# Side-chain replacements in a minibinder against a deazaflavin-dependent oxidoreductase

The target is a nitroreductase family deazaflavin-dependent oxidoreductase from Nocardiaceae.

Target sequence: MTIIGRVNHLASTHLAGRARAFSRFHQRRKAQGKGKLLDRFFGAPTFLLTVRGRKSGELRSVPLMLTRRGDDIVVCGSNGGSAKPPPWYLNLRDAGKAAVNVDGAQWEVTARNAEGAERDECWKLLNQTYPHFATYQKLTERVLPVVVLERVPVQH

Starting binder sequence: MREEELEELLRLAREFAENSDESVVMSFFFHIEEQGKLEEGLRNPEMLRRKFRRYKKVAEESQ

The two are predicted to dock like this:
């Protein structure tokens, strides 16, 4: 779970007065036209990835950093530099597809790992969005997977 | 998360941000959470202070 996902989880649970105070603070900032400042405390825009869990069959949603590559989205299975890949990556690898929600717009994607020169390009874009992926790579022996999410065309 | 743990998290985040980029601080807490150490560290803040000092050095060397 990301720090952004942690904050969203805390805001959506019934944590005592702190959760309510945090929610009121955020609402007050948005009313003053300052809601974008709170988003920047996490350093990057995010989107919601929804993927079917391999064992449970249940849809699982996780907030991830938004890195664009043309019409595609690129993500990194860094798990904060943990030795184990994040569950969302394992589910995504198994399913080969997912749904994404970017600012309320939702569409389906296919998923594939980037390799070679494509991986190098995507890694650069990821680190422009969130430079600490490089730090996480130094903290683990596994090569962090880089995944391209390609939009499934919608017929008009 | 308990209310006192959330208060400690915010307090430590502000403390670490006094001398570090906010994005470095945020990336540290994500790293700690994914190691499963966040709740333990919020009950033992000196552990998080030691870990942050080391993490910050790695983050600076990665730039």
């Amino acid at each position: 779970m990301t720090i952004i996902g942690r904050v969203n989880h805390l805001a959506s649970t019934h944590l005592a007065g702190r959760a309510r105070a945090f929610s009121r603070f955020h609402q007050r900032r948005k009313a003053q036209g300052k809601g974008k400042l709170l988003d920047r405390f996490f350093g990057a825009p995010t989107f919601l990835l929804t993927v079917r869990g391999r064992k449970s069959g249940e849809l699982r949603s996780v907030p991830l950093m938004l890195t664009r590559r043309g019409d595609d989205i690129v993500v990194c299975g860094s798990n904060g530099g943990s030795a184990k890949p994040p569950p969302w990556y394992l589910n995504l690898r198994d399913a080969g597809k997912a749904a994404v929600n970017v600012d309320g717009a939702q569409w389906e994607v296919t998923a594939r790992n980037a390799e070679g020169a494509e991986r190098d390009e995507c890694w650069k874009l990821l680190n422009q969005t969130y430079p600490h992926f490089a730090t996480y790579q130094k903290l683990t022996e596994r090569v962090l997977p880089v995944v391209v999410l390609e939009r499934v065309p919608v017929q008009h | 998360m308990r209310e006192e743990e959330l208060e400690e998290l915010l307090r430590l985040a502000r403390e670490f941000a006094e001398n570090s980029d906010e994005s470095v601080v945020m990336s540290f807490f994500f790293h700690i959470e994914e190691q499963g150490k966040l709740e333990e560290g919020l009950r033992n803040p000196e552990m998080l202070r030691r870990k942050f000092r080391r993490y910050k050095k790695v983050a600076e060397e990665s730039q």

Nothing here rests on measurement: all structures and outcomes are computed predictions.

1. Q35N shortens an amide side chain in binder helix 2, where the glutamine has no lasting contact with the target. The variant is predicted to bind better. The binder shifts its position, and N35 rests against target S82. The shorter amide may fit more readily beside this target loop. This variant becomes the current lead.

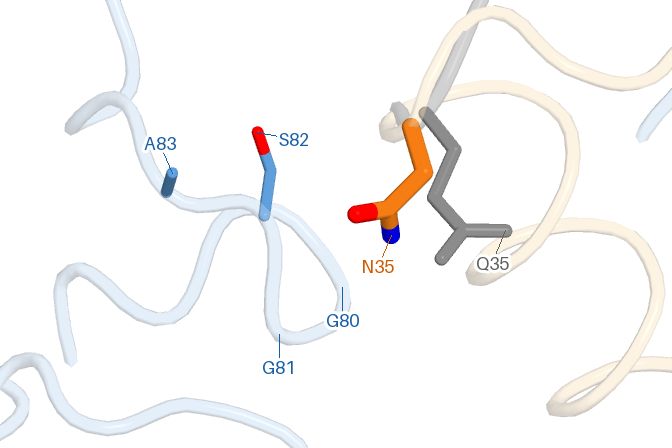
Q35N beside target G80, G81, S82 and A83, with the old side chain gray, the new one orange and target residues blue. Throughout, dashed lines are the polar contacts of just the one model drawn; the discussion ignores those that don't recur across predictions.

2. M1H, F30N and E34Q are made together. Binder M1, at the chain's start, grazes target R6 and L10; in helix 2, F30 lies against target G80 and Y136, and E34 against target N79. Predicted affinity is lower, and the current lead stands. No reliable bound arrangement emerges. Loss of the aromatic surface at position 30 is a plausible cause, though the three effects cannot be separated.

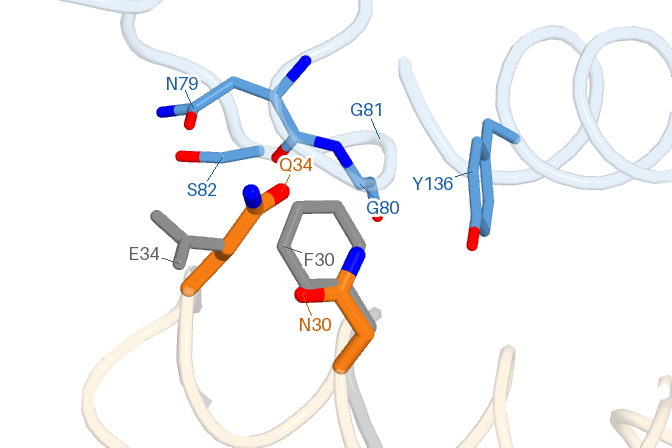
F30N and E34Q, overlaid on the earlier pose, near target N79, G80 and Y136.

3. The next variant combines S23L and F30Y in helix 2 with V58S in helix 4. Binder S23 hydrogen-bonds to target H132, F30 meets target G80 and Y136, and V58 touches target K138 and L139. The set is expected to hurt greatly and is dropped. The binder cannot be placed with confidence. Removing a hydrogen-bonding hydroxyl and making two packing residues more polar could each contribute.

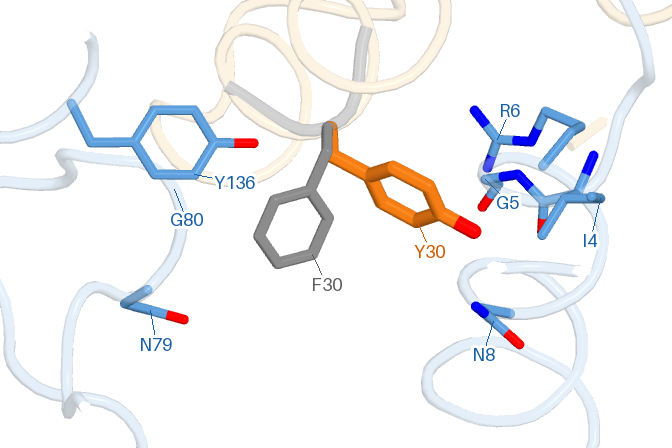
F30Y, overlaid on the earlier pose, near target N79, G80 and Y136.

4. F30Q alone puts a flexible amide in place of the ring that contacts target G80 and Y136. It is predicted to weaken binding sharply, so F30 stays. Although the resulting complex is too uncertain to inspect, the single replacement suggests that this site needs a broad nonpolar surface, which glutamine cannot supply.

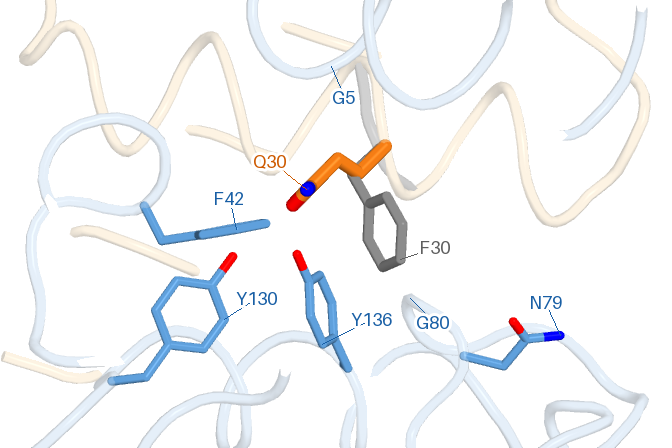
F30Q, overlaid on the earlier pose, near target F42, G80, Y130 and Y136.

5. E34Q is joined by V58D and S62I in helix 4. Binder E34 touches target N79, V58 touches target K138 and L139, and S62 sits against target A134 and K138, hydrogen-bonding to the latter. Predicted affinity is far lower, and none is kept. With no dependable structure, the cause is open: aspartate may bury a charge against the target's leucine, and isoleucine lacks serine's hydroxyl.

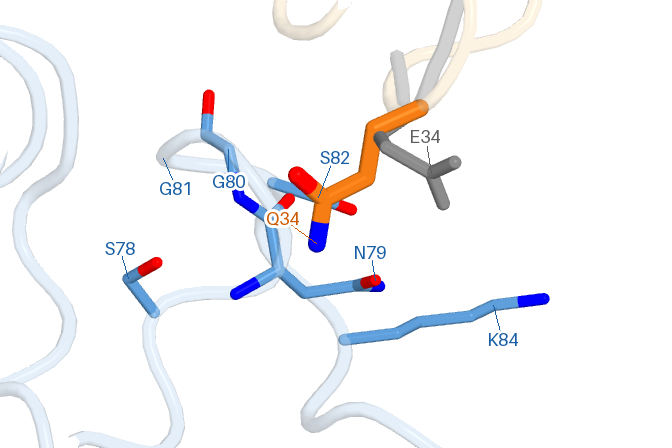
E34Q, overlaid on the earlier pose, near target N79, G80 and K84.

6. Y55F removes the hydroxyl from a helix 4 ring that lies against target T135, Y136 and L139. This variant is predicted to bind much worse and is set aside. It has no well-defined position on the target. The contacts do not explain the loss, since the tyrosine shows no hydrogen bond to the target and the ring is preserved.

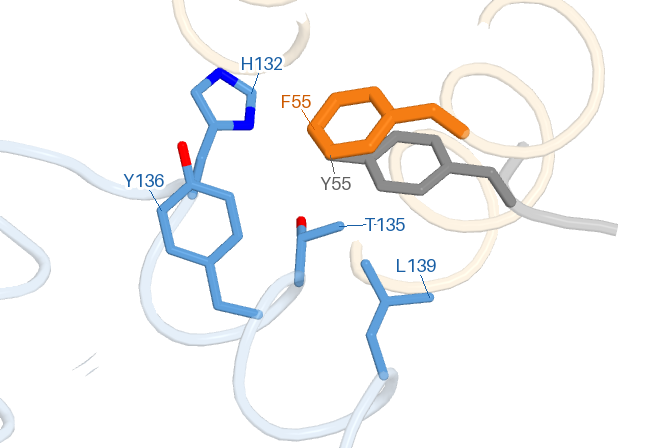
Y55F beside target H132, T135, Y136 and L139.

7. Three rings change in F30N, H31Y and Y55W. Binder F30 contacts target G80 and Y136; H31, beside it in helix 2, hydrogen-bonds to the target G80 backbone and touches target L139; Y55 meets target T135, Y136 and L139. Together the replacements are expected to hurt severely, and they are discarded. No credible complex is obtained. Lost packing at position 30 and crowding by two larger rings are both possible reasons.

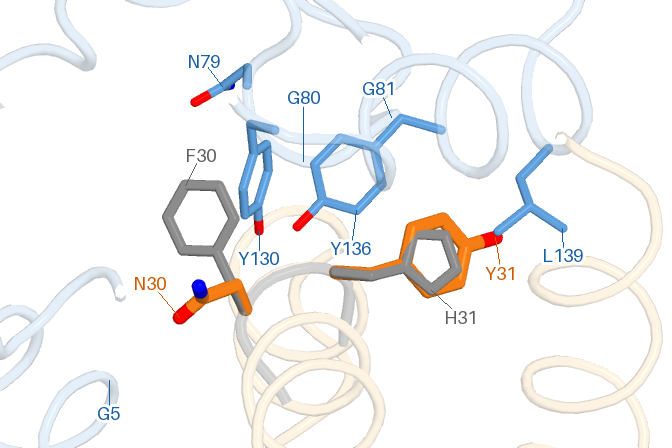
F30N and H31Y, overlaid on the earlier pose, near target G80, Y136 and L139.

8. S27L enlarges a helix 2 residue that nestles against target H132 and Y136, hydrogen-bonding to the first and, through its own backbone, to the second. Predicted affinity is much lower, and the current lead is retained. The binder's placement becomes uncertain. Leucine is probably too bulky where the helix passes so close to two target rings.

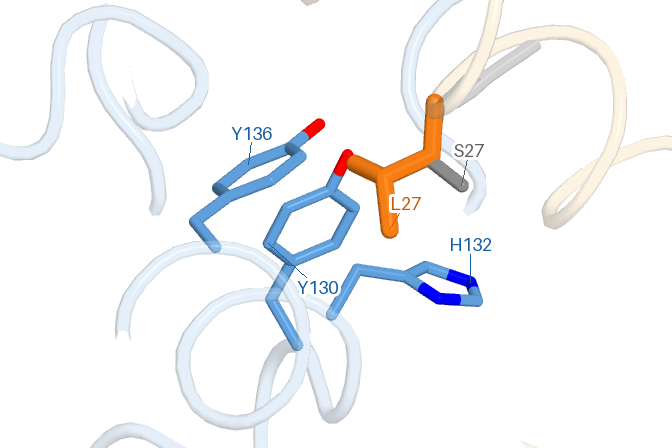
S27L, overlaid on the earlier pose, near target Y130, H132 and Y136.

9. L9F, N35D and L38N alter helices 1, 2 and 3, respectively. Binder L9 has no persistent target partner, N35 touches target S82, and L38 brushes target R6. The combination is predicted to weaken binding greatly and goes no further. New contacts cannot be assigned. Replacing two leucines might disturb the binder's own fold, or the charge at position 35 might suit the target loop poorly.

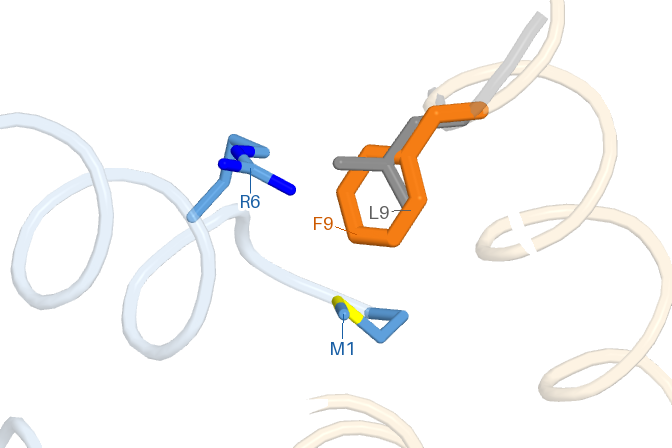
L9F, overlaid on the earlier pose, near target M1 and R6.

10. S23A, N35L and L38V replace the serine bonded to target H132, the asparagine against target S82 and the leucine skimming target R6. The variant is predicted to bind far worse and is not kept. Its bound position is unresolved. Two polar contact residues become nonpolar at once, which may matter, but no single replacement can be blamed.

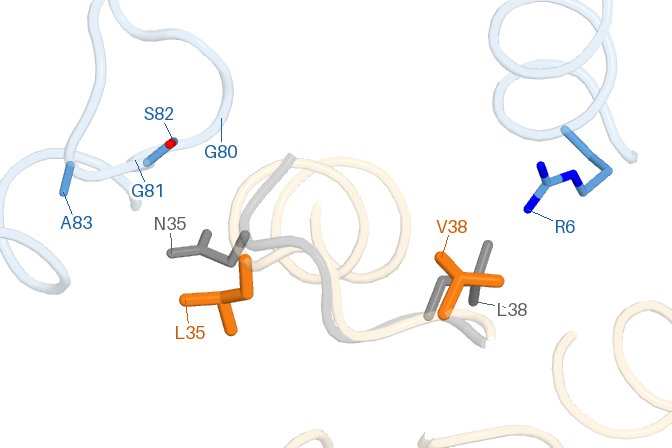
N35L and L38V, overlaid on the earlier pose, near target R6, G81 and S82.

11. L10K introduces a charge in binder helix 1, at a leucine with no consistent target contact. The replacement is expected to help and joins the current lead. The binder repositions, bringing its K10 and R14 against target I4, its L9 against target V7 and its E22 against target I3. The benefit probably comes from this wider engagement of the target's N-terminal helix more than from the charge itself.

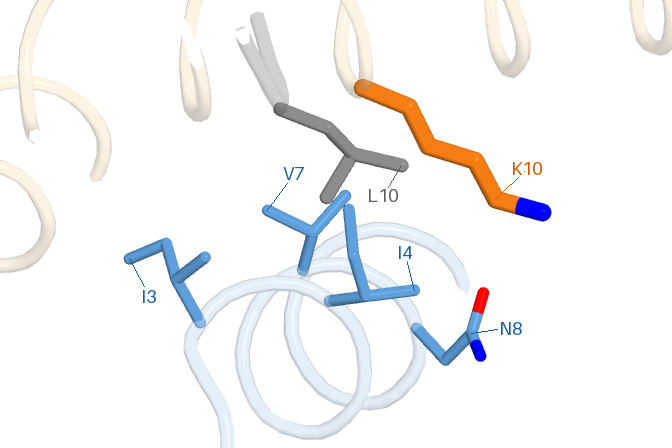
L10K beside target I3, I4, V7 and N8.

12. L6K makes the same exchange one turn earlier in helix 1, where leucine lightly contacts target V7, N8 and A11. Predicted affinity is higher, and the lysine is carried forward. K6 only grazes target A11, but binder E22 gains a salt bridge to target R6 and binder S23 settles against target H132. The effect seems indirect, perhaps because a polar residue better suits this partly exposed edge.

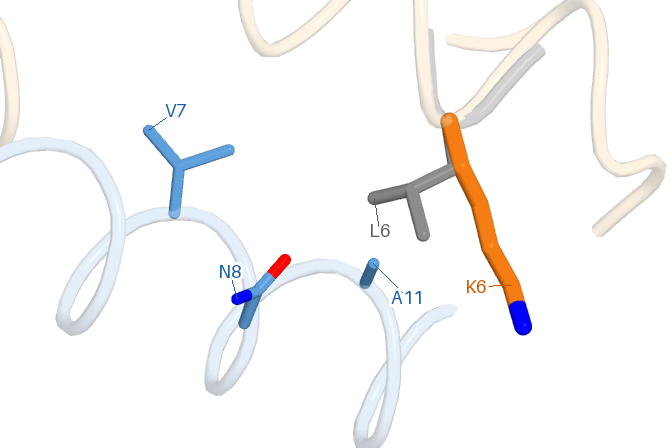
L6K beside target V7, N8 and A11.

13. S27A, E34Q and Y55F come together. Binder S27 lies against target H132 and Y136, E34 against target N79 and G80, and Y55 against target T135, Y136 and L139. The set is predicted to strengthen binding, and all three enter the current lead. A27 keeps the contact with target H132 and the backbone hydrogen bond to target Y136, while Q34 and F55 keep their predecessors' partners. Binder S23 loses its packing against target H132. These contacts do not account for the gain. Since Y55F alone is predicted to hurt in variant 6, its effect apparently depends on the surrounding sequence.

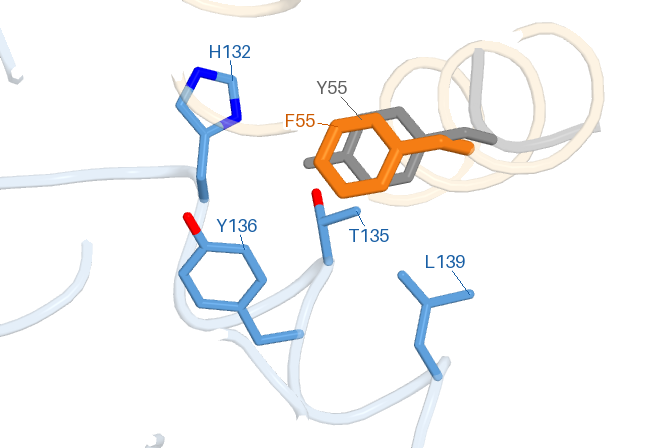
Y55F with target H132, T135, Y136 and L139.

14. E18K reverses a charge in helix 1, at a glutamate with no regular target partner. Predicted affinity is essentially unchanged, so E18 remains. The lysine finds no partner either, and the position probably faces solvent, where either charge is acceptable.

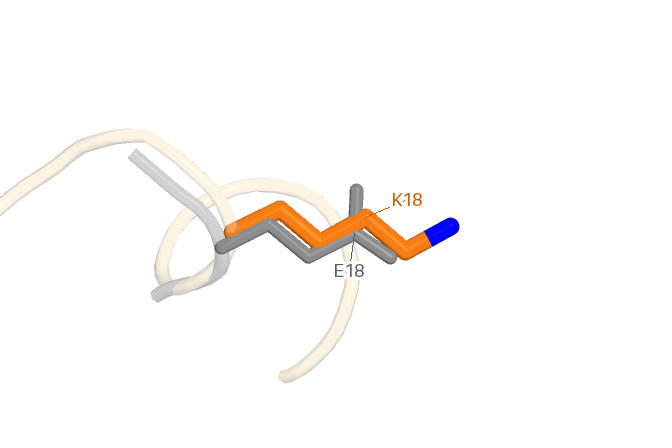
E18K, with no target residue close enough to be drawn.

15. E33K reverses a charge in helix 2, where the glutamate now forms a salt bridge with target R18. The variant is predicted to bind better and becomes the current lead. K33 lies along target L10 and hydrogen-bonds to its backbone, and binder Q34 gains a hydrogen bond to target N79. Lysine may suit this helix end because it offers both a nonpolar stem and a donor for a backbone carbonyl. That appears to outweigh losing the salt bridge and the hydrogen bonds from binder K10 to target N8 and from binder E22 to the target I3 backbone.

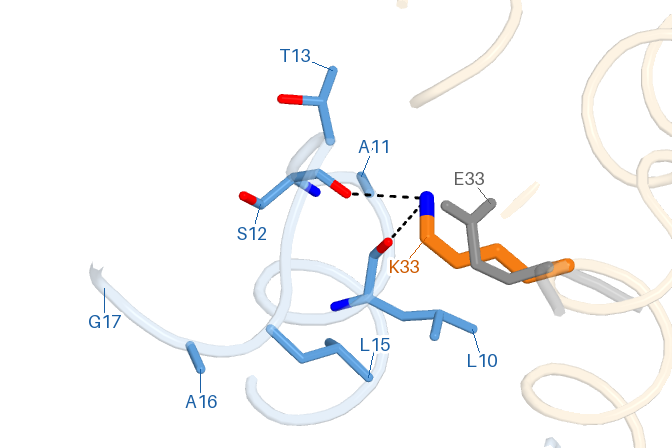
E33K beside target L10, A11, S12 and L15.

16. K10E, H31R and Q34R are combined. Binder K10 touches target I4, H31 bonds to the target G80 backbone and touches target L139, and Q34 bonds to target N79 while resting against it and target G80. Predicted affinity is far lower, leaving the current lead in place. The binder moves: R31 bonds to the backbone of target G80 and G81, and R34 to target N79, but E10 loses target I4. Binder M1 also leaves target A11, and binder L9 and A13 leave target V7. The loop hydrogen bonds seemingly cannot make up for this lost nonpolar packing.

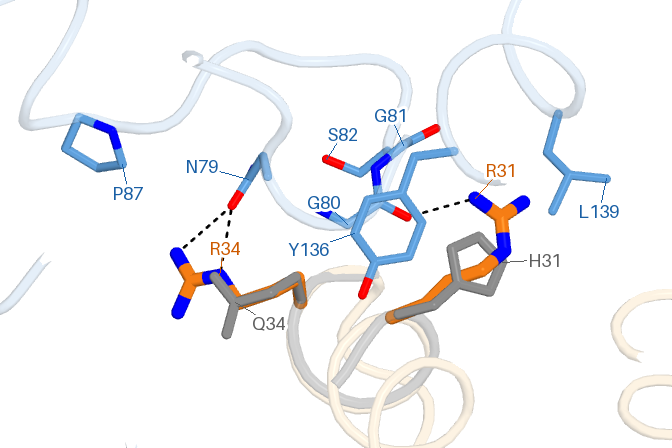
H31R and Q34R near target N79, G80, G81 and L139, with the old binder overlaid on the new pose.

17. M1I puts a branched side chain at the binder's first position, where methionine rests on target A11. It is expected to hurt, and methionine is retained. I1 still reaches target A11 and binder K10 gains contact with target N8, but binder F29 parts from target L10. The stiffer side chain may alter how the binder sits along the target helix.

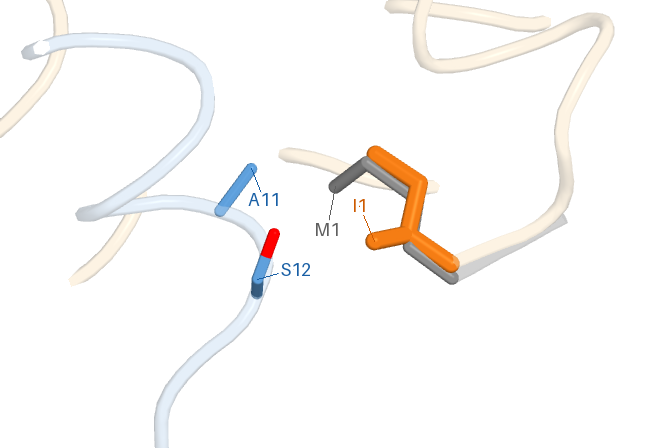
M1I beside target A11 and S12.

18. S62W places a large ring near the end of helix 4, where serine touches target A134 and hydrogen-bonds to target K138. The replacement is predicted to weaken binding severely and is dropped. No trustworthy arrangement results. Tryptophan probably cannot fit the space or reproduce serine's hydrogen bond.

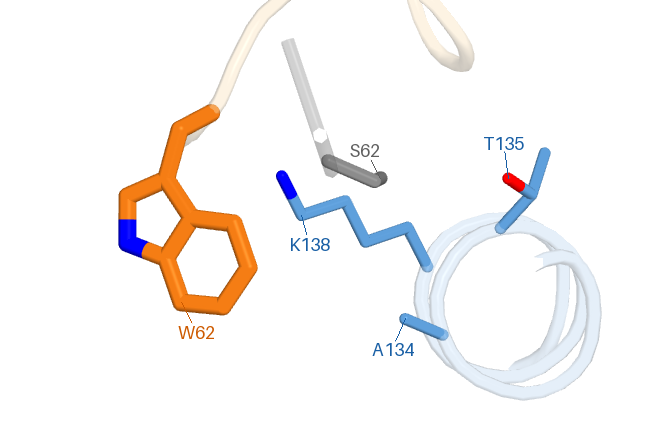
S62W, overlaid on the earlier pose, near target A134, T135 and K138.

19. K10I removes the charge from the helix 1 residue lying against target I4. The variant is predicted to bind about equally well, and K10 stays. Isoleucine keeps that contact and binder L9 gains one with target A11, while binder K33 loses its bond to the target L10 backbone. A positive charge thus seems unnecessary here, although the contacts do not explain why the original leucine behaves differently.

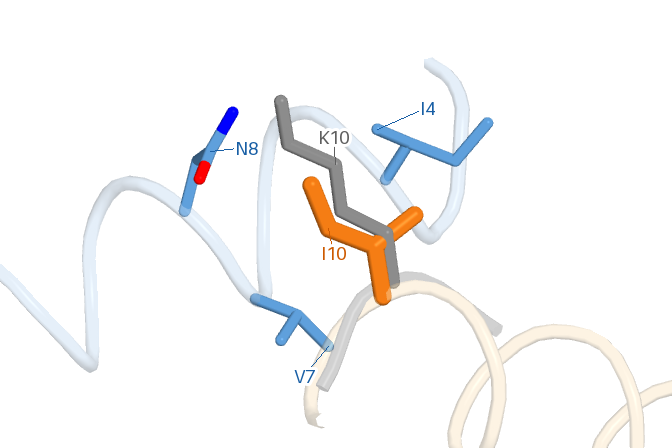
K10I beside target I4, V7 and N8.

The best design overall is variant 15, which carries L6K, L10K, S27A, E33K, E34Q, Q35N and Y55F. Its predicted affinity is far higher than that of the starting binder, and its interface is modelled with confidence.

Final binder sequence: MREEEKEELKRLAREFAENSDESVVMAFFFHIKQNGKLEEGLRNPEMLRRKFRRFKKVAEESQ

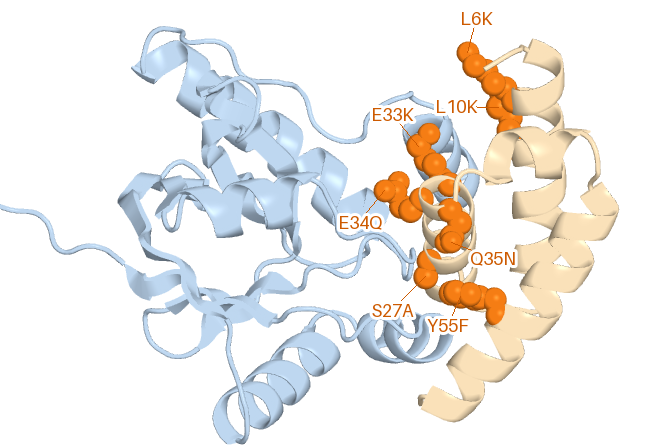
The whole final complex, with the target pale blue, the binder pale orange and side chains that differ from the start as orange spheres.

The predictions favor a binder whose helix 2 carries the center of the interface. It presents nonpolar M26, F29 and F30 to a target surface that includes I3, V7, L10, L15 and F41, and small residues at positions 23 and 27 to target H132. Polar H31, Q34 and N35 follow the target loop from N79 to S82, while E22 pairs with target R6 and K33 reaches the target L10 backbone.

On one flank, helix 1 covers target I4 and V7, with lysine favored at position 6, lysine or isoleucine at 10, and methionine at the chain's start. On the other, helix 4 sets an aromatic residue at 55, valine at 58 and serine at 62 against the target helix spanning A134 to L139.

The clearest things to avoid are a polar amide at binder position 30, bulk at 27 or 62, and isoleucine at 1. Added hydrogen bonds appear a poor trade for packing along the target's N-terminal helix, and the predicted choice between tyrosine and phenylalanine at 55 needs judging in the sequence that will carry it.